Designing a minibinder against a fungal MPN domain-containing protein

Our target is an MPN domain-containing protein from fungi: MRLPHVLQEQFLSLARPNTLKNIETCGILAGNLKNNVLTITTLILPKQTGTSDTCSTENEEDLFEFQNKHDLLTFGWIHTHPTQSCFLSSVDLHTHCSYQLMLPEAIAIVCSPSQTPNFGIFRLTDPPGLDIISTCRAERAFHTHPDKPIYTDASDTGFIEMINFDVNVVDLR

Our starting minibinder is this: SGRERFRRIYRRLRRAAKNLSIREIRQHVFNLYRLAKAINPDMSDDDADRLFDFLLDEVLRYR

Co-folded model of the target and the binder:
């Protein structure tokens, strides 16, 4: 999967007003499949409601209509942790499960501007993380003491290639 | 390959269908439909519409 290197900087800039208020911002990572290569080309900022530790997208029908009109595939999502470290919470694991069911290569990017590391690229383990989370109830249940890691750092796999292209920003907020 | 991605996503979605709402299944089927168009850009609009309806019906049977 090809990822524009400017994505982190551009997303943090767009998220800055919320970050200063300790409010999470989220975005959709979208793009195309050409010659069996997945390329993130577009950062979509959907209408959303954030808190200090959550972010929910709104008007998903408008998001899907936009992506269908522009032939954009969903490759994952990105969100900020304004004050928290770089990790996936129980809520984030359930959110990412939806993306990873839609595309096995889907990634979750966390930006933690006040922490070190300040950036992480994650995926659910498959197996067992994807199956564990996908069979969970709708409640925010976290499996205590799992025998295996639920998620992992996707940047260490060598399947993510950083590229020197601009990202198209679509702000629907 | 793109066809291998499509088949894997379809099988995974089928297994998860019991834990998904009809709305969530429709979203996933839209993503499969867009993937099919990306794999075969020469697909007619009519064939694409039939594919969407077929996929939706098939996944809902596993719910």
């Amino acid at each position: 999967m090809r990822l524009p290197h400017v994505l982190q900087e551009q997303f943090l800039s767009l998220a800055r007003p919320n970050t200063l208020k300790n409010i999470e911002t989220c975005g959709i990572l979208a793009g195309n499949l050409k010659n069996n290569v997945l390329t993130i080309t577009t950062l979509i900022l959907p209408k959303q409601t954030g808190t200090s530790d959550t972010c929910s997208t709104e008007n998903e029908e408008d998001l899907f209509e936009f992506q269908n009109k522009h032939d954009l595939l969903t490759f994952g999502w990105i969100h900020t942790h304004p004050t928290q470290s770089c990790f996936l919470s129980s809520v984030d694991l359930h959110t990412h499960c939806s993306y990873q069911l839609m595309l096995p290569e889907a990634i979750a990017i966390v930006c933690s501007p006040s922490q070190t590391p300040n950036f992480g690229i994650f995926r659910l383990t498959d197996p067992p993380g994807l199956d564990i989370i996908s069979t969970c109830r709708a409640e925010r249940a976290f499996h205590t003491h799992p025998d295996k890691p639920i998620y992992t750092d996707a940047s260490d796999t060598g399947f993510i290639e950083m590229i020197n292209f601009d990202v198209n920003v679509v702000d629907l907020r | 390959s793109g066809r291998e991605r499509f088949r894997r996503i379809y099988r995974r979605l089928r297994r998860a269908a019991k834990n998904l709402s009809i709305r969530e299944i429709r979203q996933h089927v839209f993503n499969l439909y867009r993937l099919a168009k990306a794999i075969n850009p020469d697909m007619s609009d009519d064939d694409a519409d039939r594919l969407f309806d077929f996929l939706l019906d098939e996944v809902l049977r596993y719910r």

Every structure and binding effect here is a computed prediction; none comes from a measurement.

With R8K and N31Q in place, predicted binding is far stronger than for the starting design. The start has no reliable placement on the target, whereas this variant settles onto it. On the binder's first helix, Lys8 rests against target Pro104. On its second, Gln31 fits against target Thr74 and Met102 and hydrogen-bonds to their backbones. Glutamine is one carbon longer than asparagine, and that reach may be what matters, although the mutations arrive together. This becomes our working design.

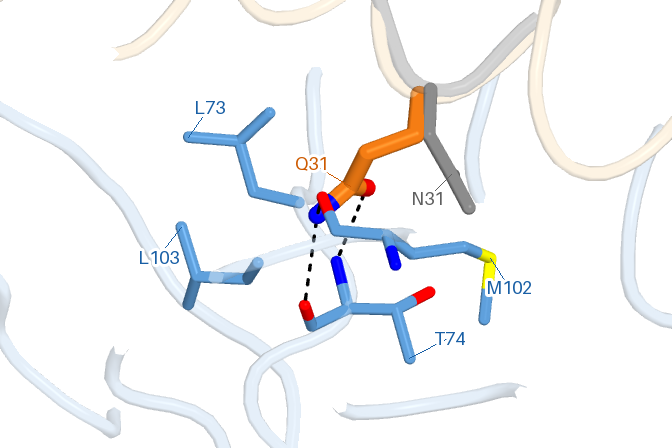
N31Q beside target Leu73, Thr74, Met102 and Leu103, with the old side chain in gray, the new one in orange and the target's residues in blue. Here and below, any dashes link polar atoms that lie close in one sampled model; the description keeps to bonds found in a majority of the models.

Next we have H28P and Q31N, and the binder is now predicted to bind far less readily. In the working design, His28 hydrogen-bonds to the backbone of target Ser98 and lies against Leu101 and Met102. The variant has no dependable bound structure to inspect. Proline may disrupt the second helix, and asparagine may be too short for the bridge Gln31 makes. We keep neither.

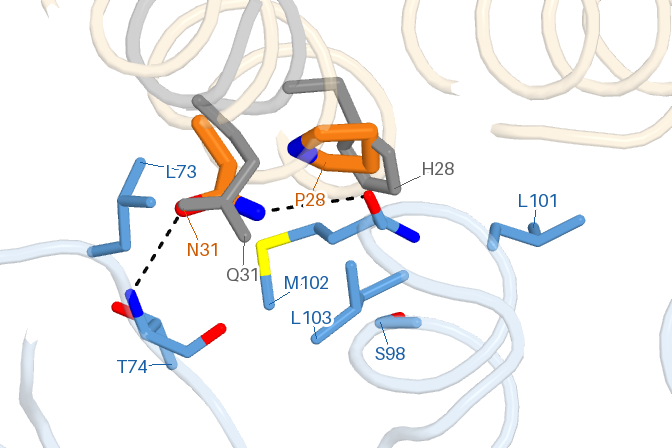
Q31N and H28P near target Thr74, Ser98, Leu101 and Met102.

My guess from the modelling is that R5N with Q27L greatly weakens binding. Binder Arg5 normally forms a salt bridge with target Glu105 and a hydrogen bond with Asn36, while binder Gln27 leans on target Phe64. Here the whole binder sits differently: Asn5 bonds to target Glu65, and Leu27 lies among target Leu33, Leu73, Phe75 and Leu103. Losing a charged anchor while gaining a greasy side chain may encourage that move. The working design stands.

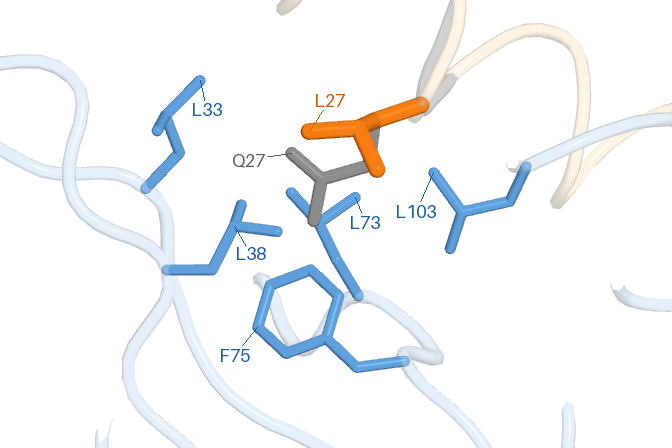
Q27L, with the old binder laid onto the new pose, near target Leu33, Leu73, Phe75 and Leu103.

The short version for Y33R and R34Q: better predicted binding. On the binder's second helix, Tyr33 only grazes target Asn68, but Arg33 hydrogen-bonds to it. Next door, Arg34 lies against target Gln67 and Leu73; Gln34 keeps the Leu73 contact and hydrogen-bonds to the backbones of target Gln67 and Leu72. This edge of the site seems to suit flexible hydrogen-bond donors, though we can't divide the credit. We carry both forward.

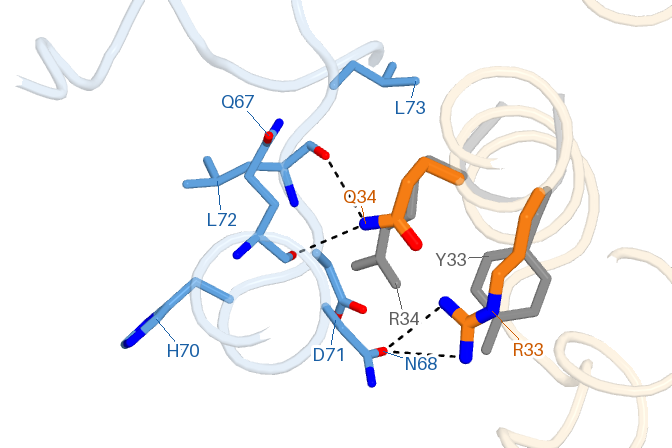
R34Q and Y33R near target Gln67, Asn68, Leu72 and Leu73.

With F30I and A38L, modelled binding is weaker than for the working design. Binder Phe30, midway along the second helix, spreads across target Phe64, Gln67 and Asn68. Isoleucine reaches only Phe64, and binder Arg33 loses its bond to Asn68. At the helix's end, Leu38 meets target Leu73, which alanine merely brushes. That added packing apparently doesn't make up for the broad aromatic ring, and we leave both behind.

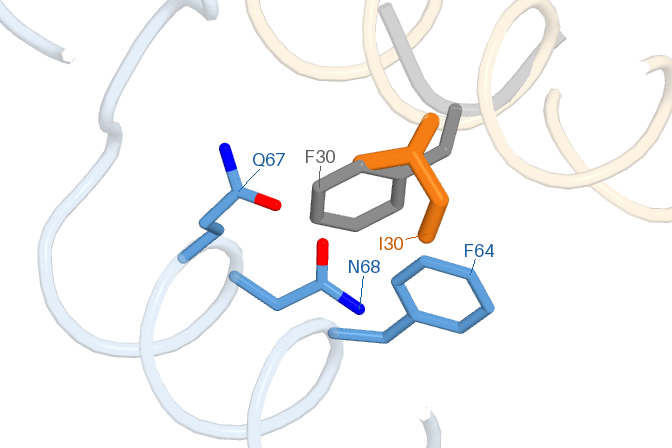
F30I beside target Phe64, Gln67 and Asn68.

Given Q27G and Q31N, the binder is expected to bind far less readily. Glycine gives up Gln27's hydrogen bond to target Glu60 and most of its contact with Phe64, and it tends to loosen helices. Asn31 still bonds to the backbone of target Thr74 but no longer reaches Met102, which fits the idea that length matters here. Binder Lys8 and Ile9 also come away from target Pro104. Neither mutation is kept.

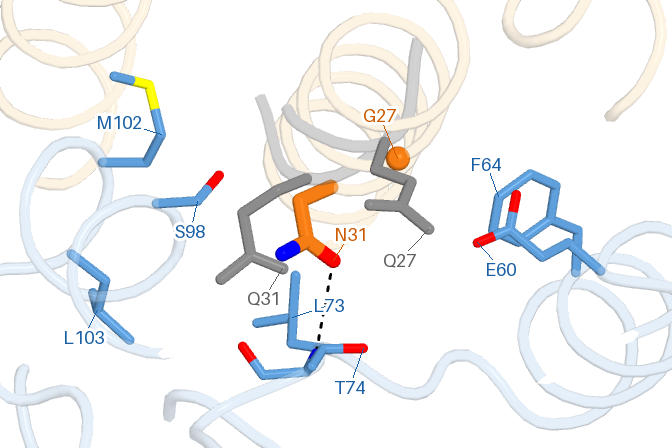
Q31N and Q27G near target Glu60, Phe64, Thr74 and Met102.

I expect I9V with Q31E to weaken binding a great deal. On the first helix, Ile9 touches target Met102, Leu103 and Pro104, while the smaller valine retains only Met102. Glu31 hydrogen-bonds to target Thr74 but loses the bond to the Met102 backbone. Glutamate has glutamine's length without its donor group, so position 31 may need the neutral amide as well as the reach. We stay with the working design.

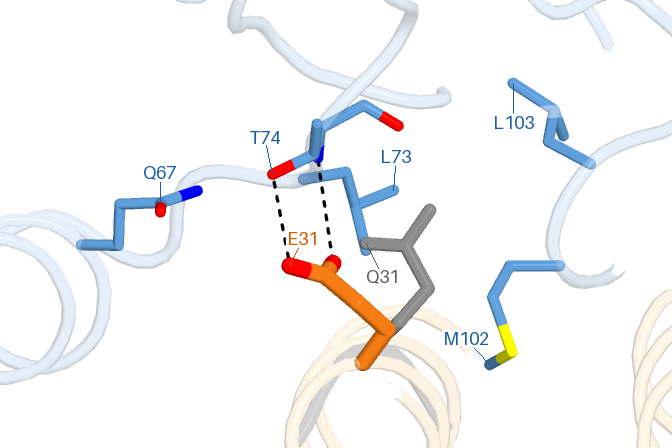
Q31E among target Gln67, Leu73, Thr74 and Met102.

For K18P and H28I, the prediction in brief is better binding. Ile28 gives up histidine's bond to the backbone of target Ser98 but stays against Leu101 and Met102, a hydrophobic pair that plausibly suits it. Nearby, binder Leu20 now meets target Leu101, and binder Glu24 and Arg23 hydrogen-bond to target Ser98 and the Thr57 backbone, respectively. Position 18, near the end of the first helix, makes no lasting target contact either way, so the contacts don't reveal proline's role. Both join the working design.

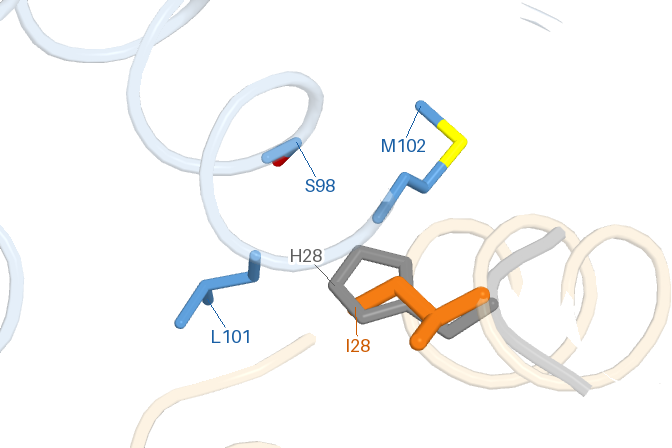
H28I beside target Ser98, Leu101 and Met102.

With A38V and R50D in place, computed binding is stronger than for the working design. Where Ala38 hardly reaches target Leu73, Val38 settles against target Leu33, perhaps filling a small hydrophobic gap. Binder Asn19 gains contact with target Thr135, while binder Gln34 loses it with Leu73. Position 50, on the third helix, has no steady partner on the target before or after, so any contribution from its charge reversal goes unexplained. We keep both.

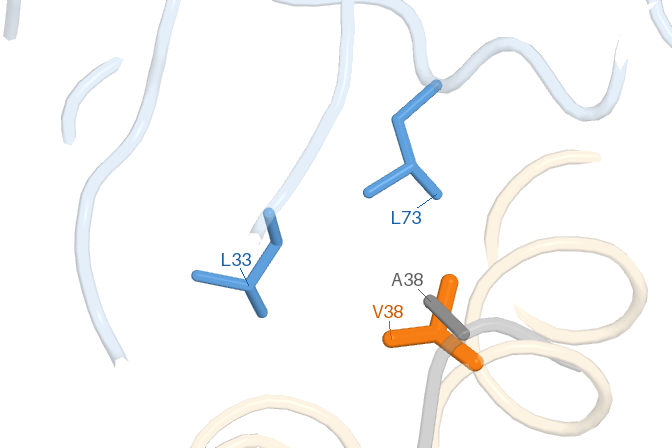
A38V beside target Leu33 and Leu73.

Now take R12H and F30V: the binder is predicted to bind less readily. On the first helix, Arg12 forms a salt bridge with target Asp126 and lies along Leu130. Histidine, shorter and mostly uncharged, touches target Leu101 instead. Val30 keeps only target Phe64 from the ring's contacts, and binder Arg23 and Arg26 lose their respective links to target Thr57 and Glu60. Either mutation could be responsible, and both are dropped.

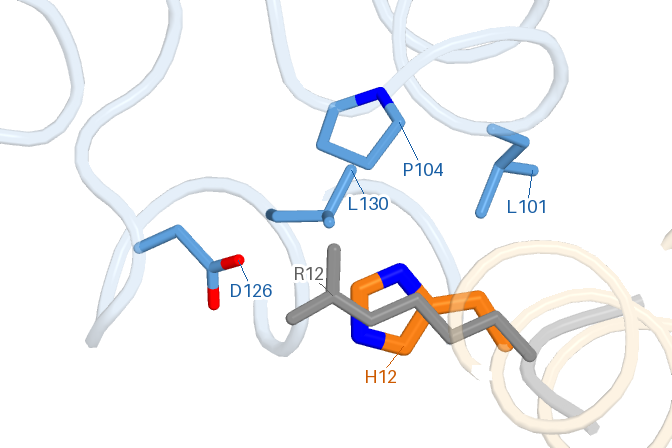
R12H near target Leu101, Pro104, Asp126 and Leu130.

My reading of the prediction is that R5L with Q34L weakens binding. Leu5 lies against target Leu103 and Pro104, in place of arginine's links to Asn36 and Glu105. Leu34 touches target Gln67 and Asn68, but cannot make glutamine's hydrogen bonds to the backbone. Both leucines find a surface, which suggests that packing is a poor substitute for polar bonds in at least one of these places. The working design is unchanged.

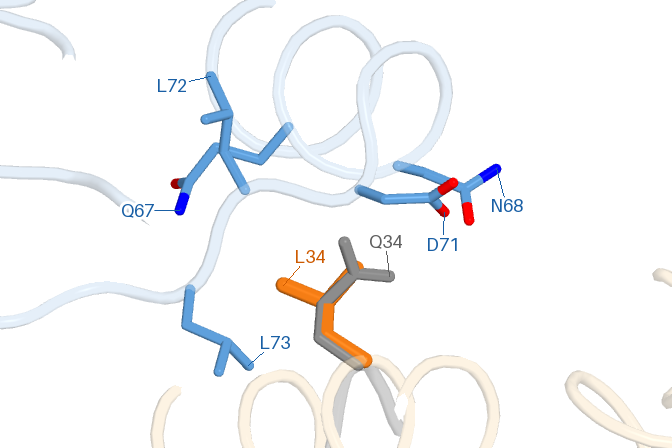
Q34L near target Gln67, Asn68, Leu72 and Leu73.

The short version for F30L and K37H: worse predicted binding. Leu30 holds on to target Phe64 but misses Gln67 and Asn68. Farther along the second helix, Lys37 has a salt bridge to target Asp71 and a hydrogen bond to Asn68, whereas histidine only hydrogen-bonds to Asp71. The binder's links to target Thr57 and its Arg26 salt bridge also go. Less coverage and less charge may both count, and we keep neither.

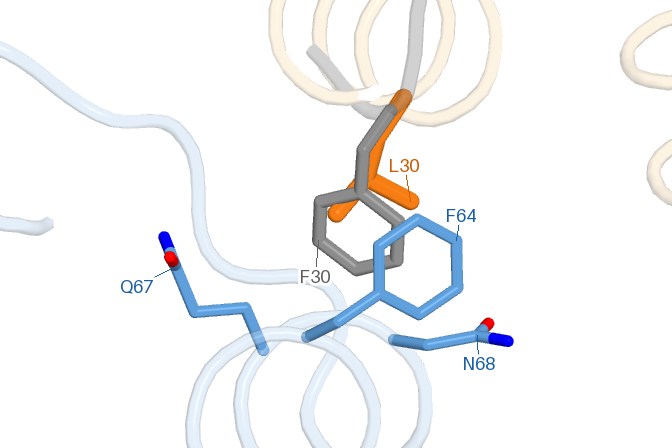
F30L beside target Phe64, Gln67 and Asn68.

With I28L and F30L, predicted binding is weaker than for the working design. Leu28 touches target Leu101 and Met102 just as isoleucine does, and Leu30 this time reaches target Phe64 and Asn68, though still not Gln67. On the first helix, binder Ala16 and Asn19 part from target Leu101 and Thr135, respectively. Side-chain shape seems to matter even when the chemistry stays hydrophobic. We set this variant aside.

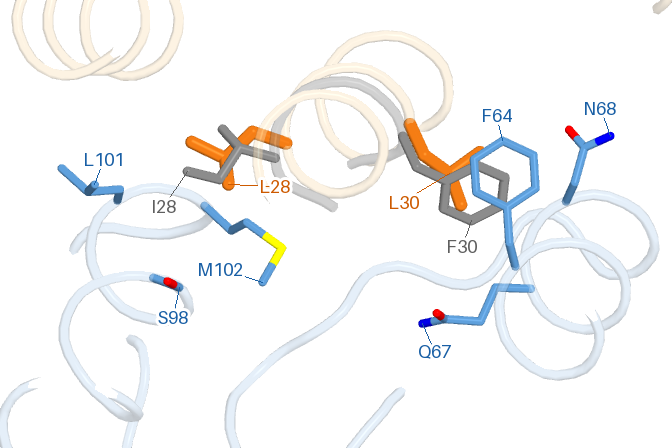
F30L and I28L near target Phe64, Gln67, Asn68, Leu101 and Met102.

Carrying Q27R and R33Y, the binder is modelled to bind less readily. Arg27 keeps glutamine's contacts with target Phe64 and Met102, and adds a salt bridge to Glu60 and a hydrogen bond to Ser98. But binder Arg26 loses its own bridge to Glu60, so the arginines may be competing. Tyr33 touches target Asn68 without arginine's hydrogen bond, and binder Val38 leaves target Leu33. New contacts have to be weighed against lost ones, and neither mutation stays.

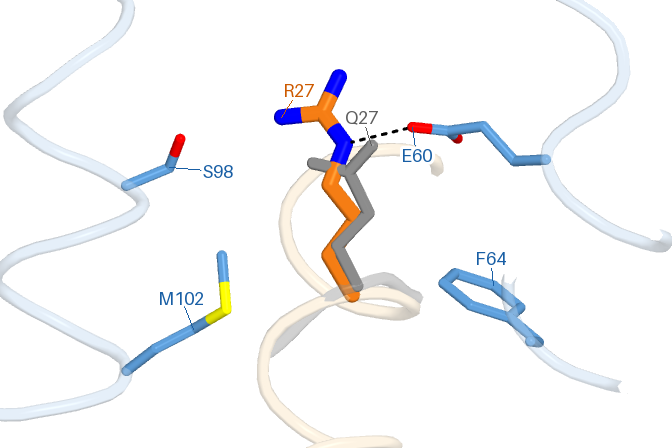
Q27R among target Glu60, Phe64, Ser98 and Met102.

My guess from the calculation is that I28Y with D45R sharply weakens binding. Tyr28 retains target Leu101 and Met102 and even hydrogen-bonds to the Leu101 backbone. Yet binder Leu20 loses Leu101, Arg12 loses target Leu130, and Arg26 loses its bridge to target Glu60, so the bulky ring may be displacing its neighbours. Position 45, on the third helix, only skims target Asn68 with either residue, leaving its role unclear. We keep the working design.

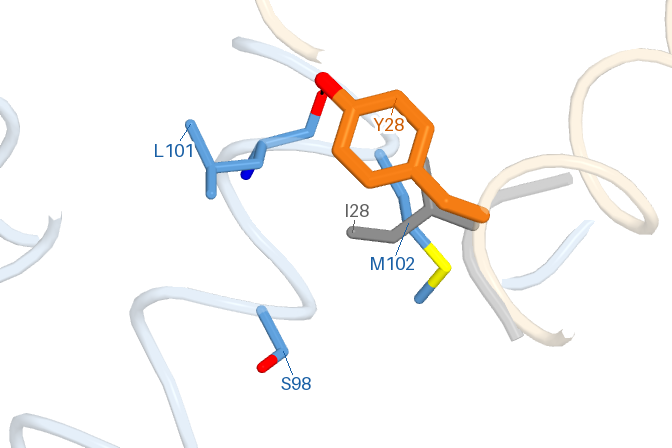
I28Y beside target Ser98, Leu101 and Met102.

For R26D and Q31R, in short, we expect far worse binding. No reliable bound arrangement emerges, so we can reason only from the old contacts. Aspartate puts a negative charge where binder Arg26 pairs with target Glu60, and arginine is probably too large for Gln31's place between target Thr74 and Met102. Neither is carried forward.

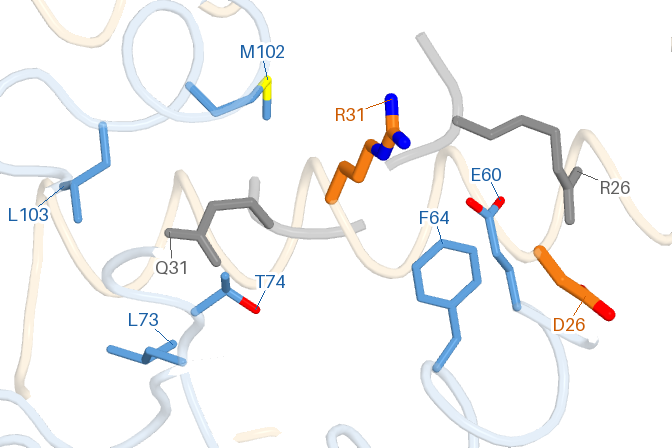
Q31R and R26D near target Glu60, Leu73, Thr74 and Met102.

The best design overall therefore carries R8K, K18P, H28I, N31Q, Y33R, R34Q, A38V and R50D. Its interface is confidently modelled, and its predicted binding is far stronger than that of the start. Here is its sequence: SGRERFRKIYRRLRRAAPNLSIREIRQIVFQLRQLAKVINPDMSDDDADDLFDFLLDEVLRYR

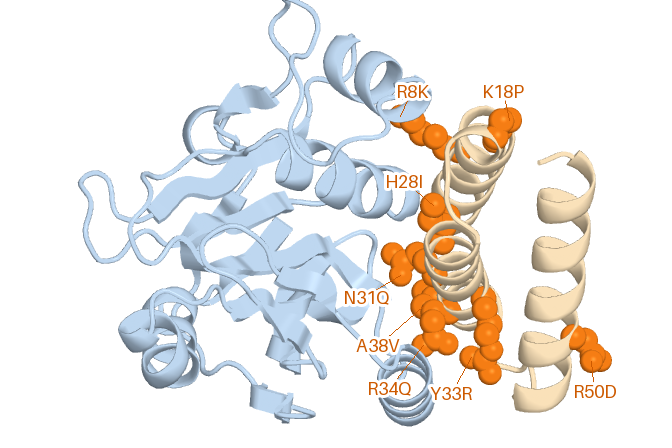
The whole final complex, with the target in pale blue, the binder in pale orange and the side chains that differ from the start as orange spheres.

So what does this target want? The mutations come in pairs, so each preference is an inference. At the centre, the predictions favor a second helix with Gln31 bridging the backbones of target Thr74 and Met102, the Phe30 ring covering target Phe64, Gln67 and Asn68, and a compact hydrophobic Ile28 against target Leu101 and Met102. Farther along, they favor hydrogen-bond donors at binder positions 33, 34 and 37, facing the target stretch from Gln67 to Leu72, and a small hydrophobic Val38 against target Leu33.

Around that centre, they favor positive charges matched to the target's acids: binder Arg5 with Glu105, Arg12 with Asp126, Arg23 and Arg26 with Glu60, and Lys37 with Asp71. Binder Lys8 and Ile9 add packing against target Pro104. The predictions argue against a shorter or charged residue at 31, an aliphatic one at 30, proline or tyrosine at 28, glycine at 27, and trading away the surrounding salt bridges and hydrogen bonds for packing alone.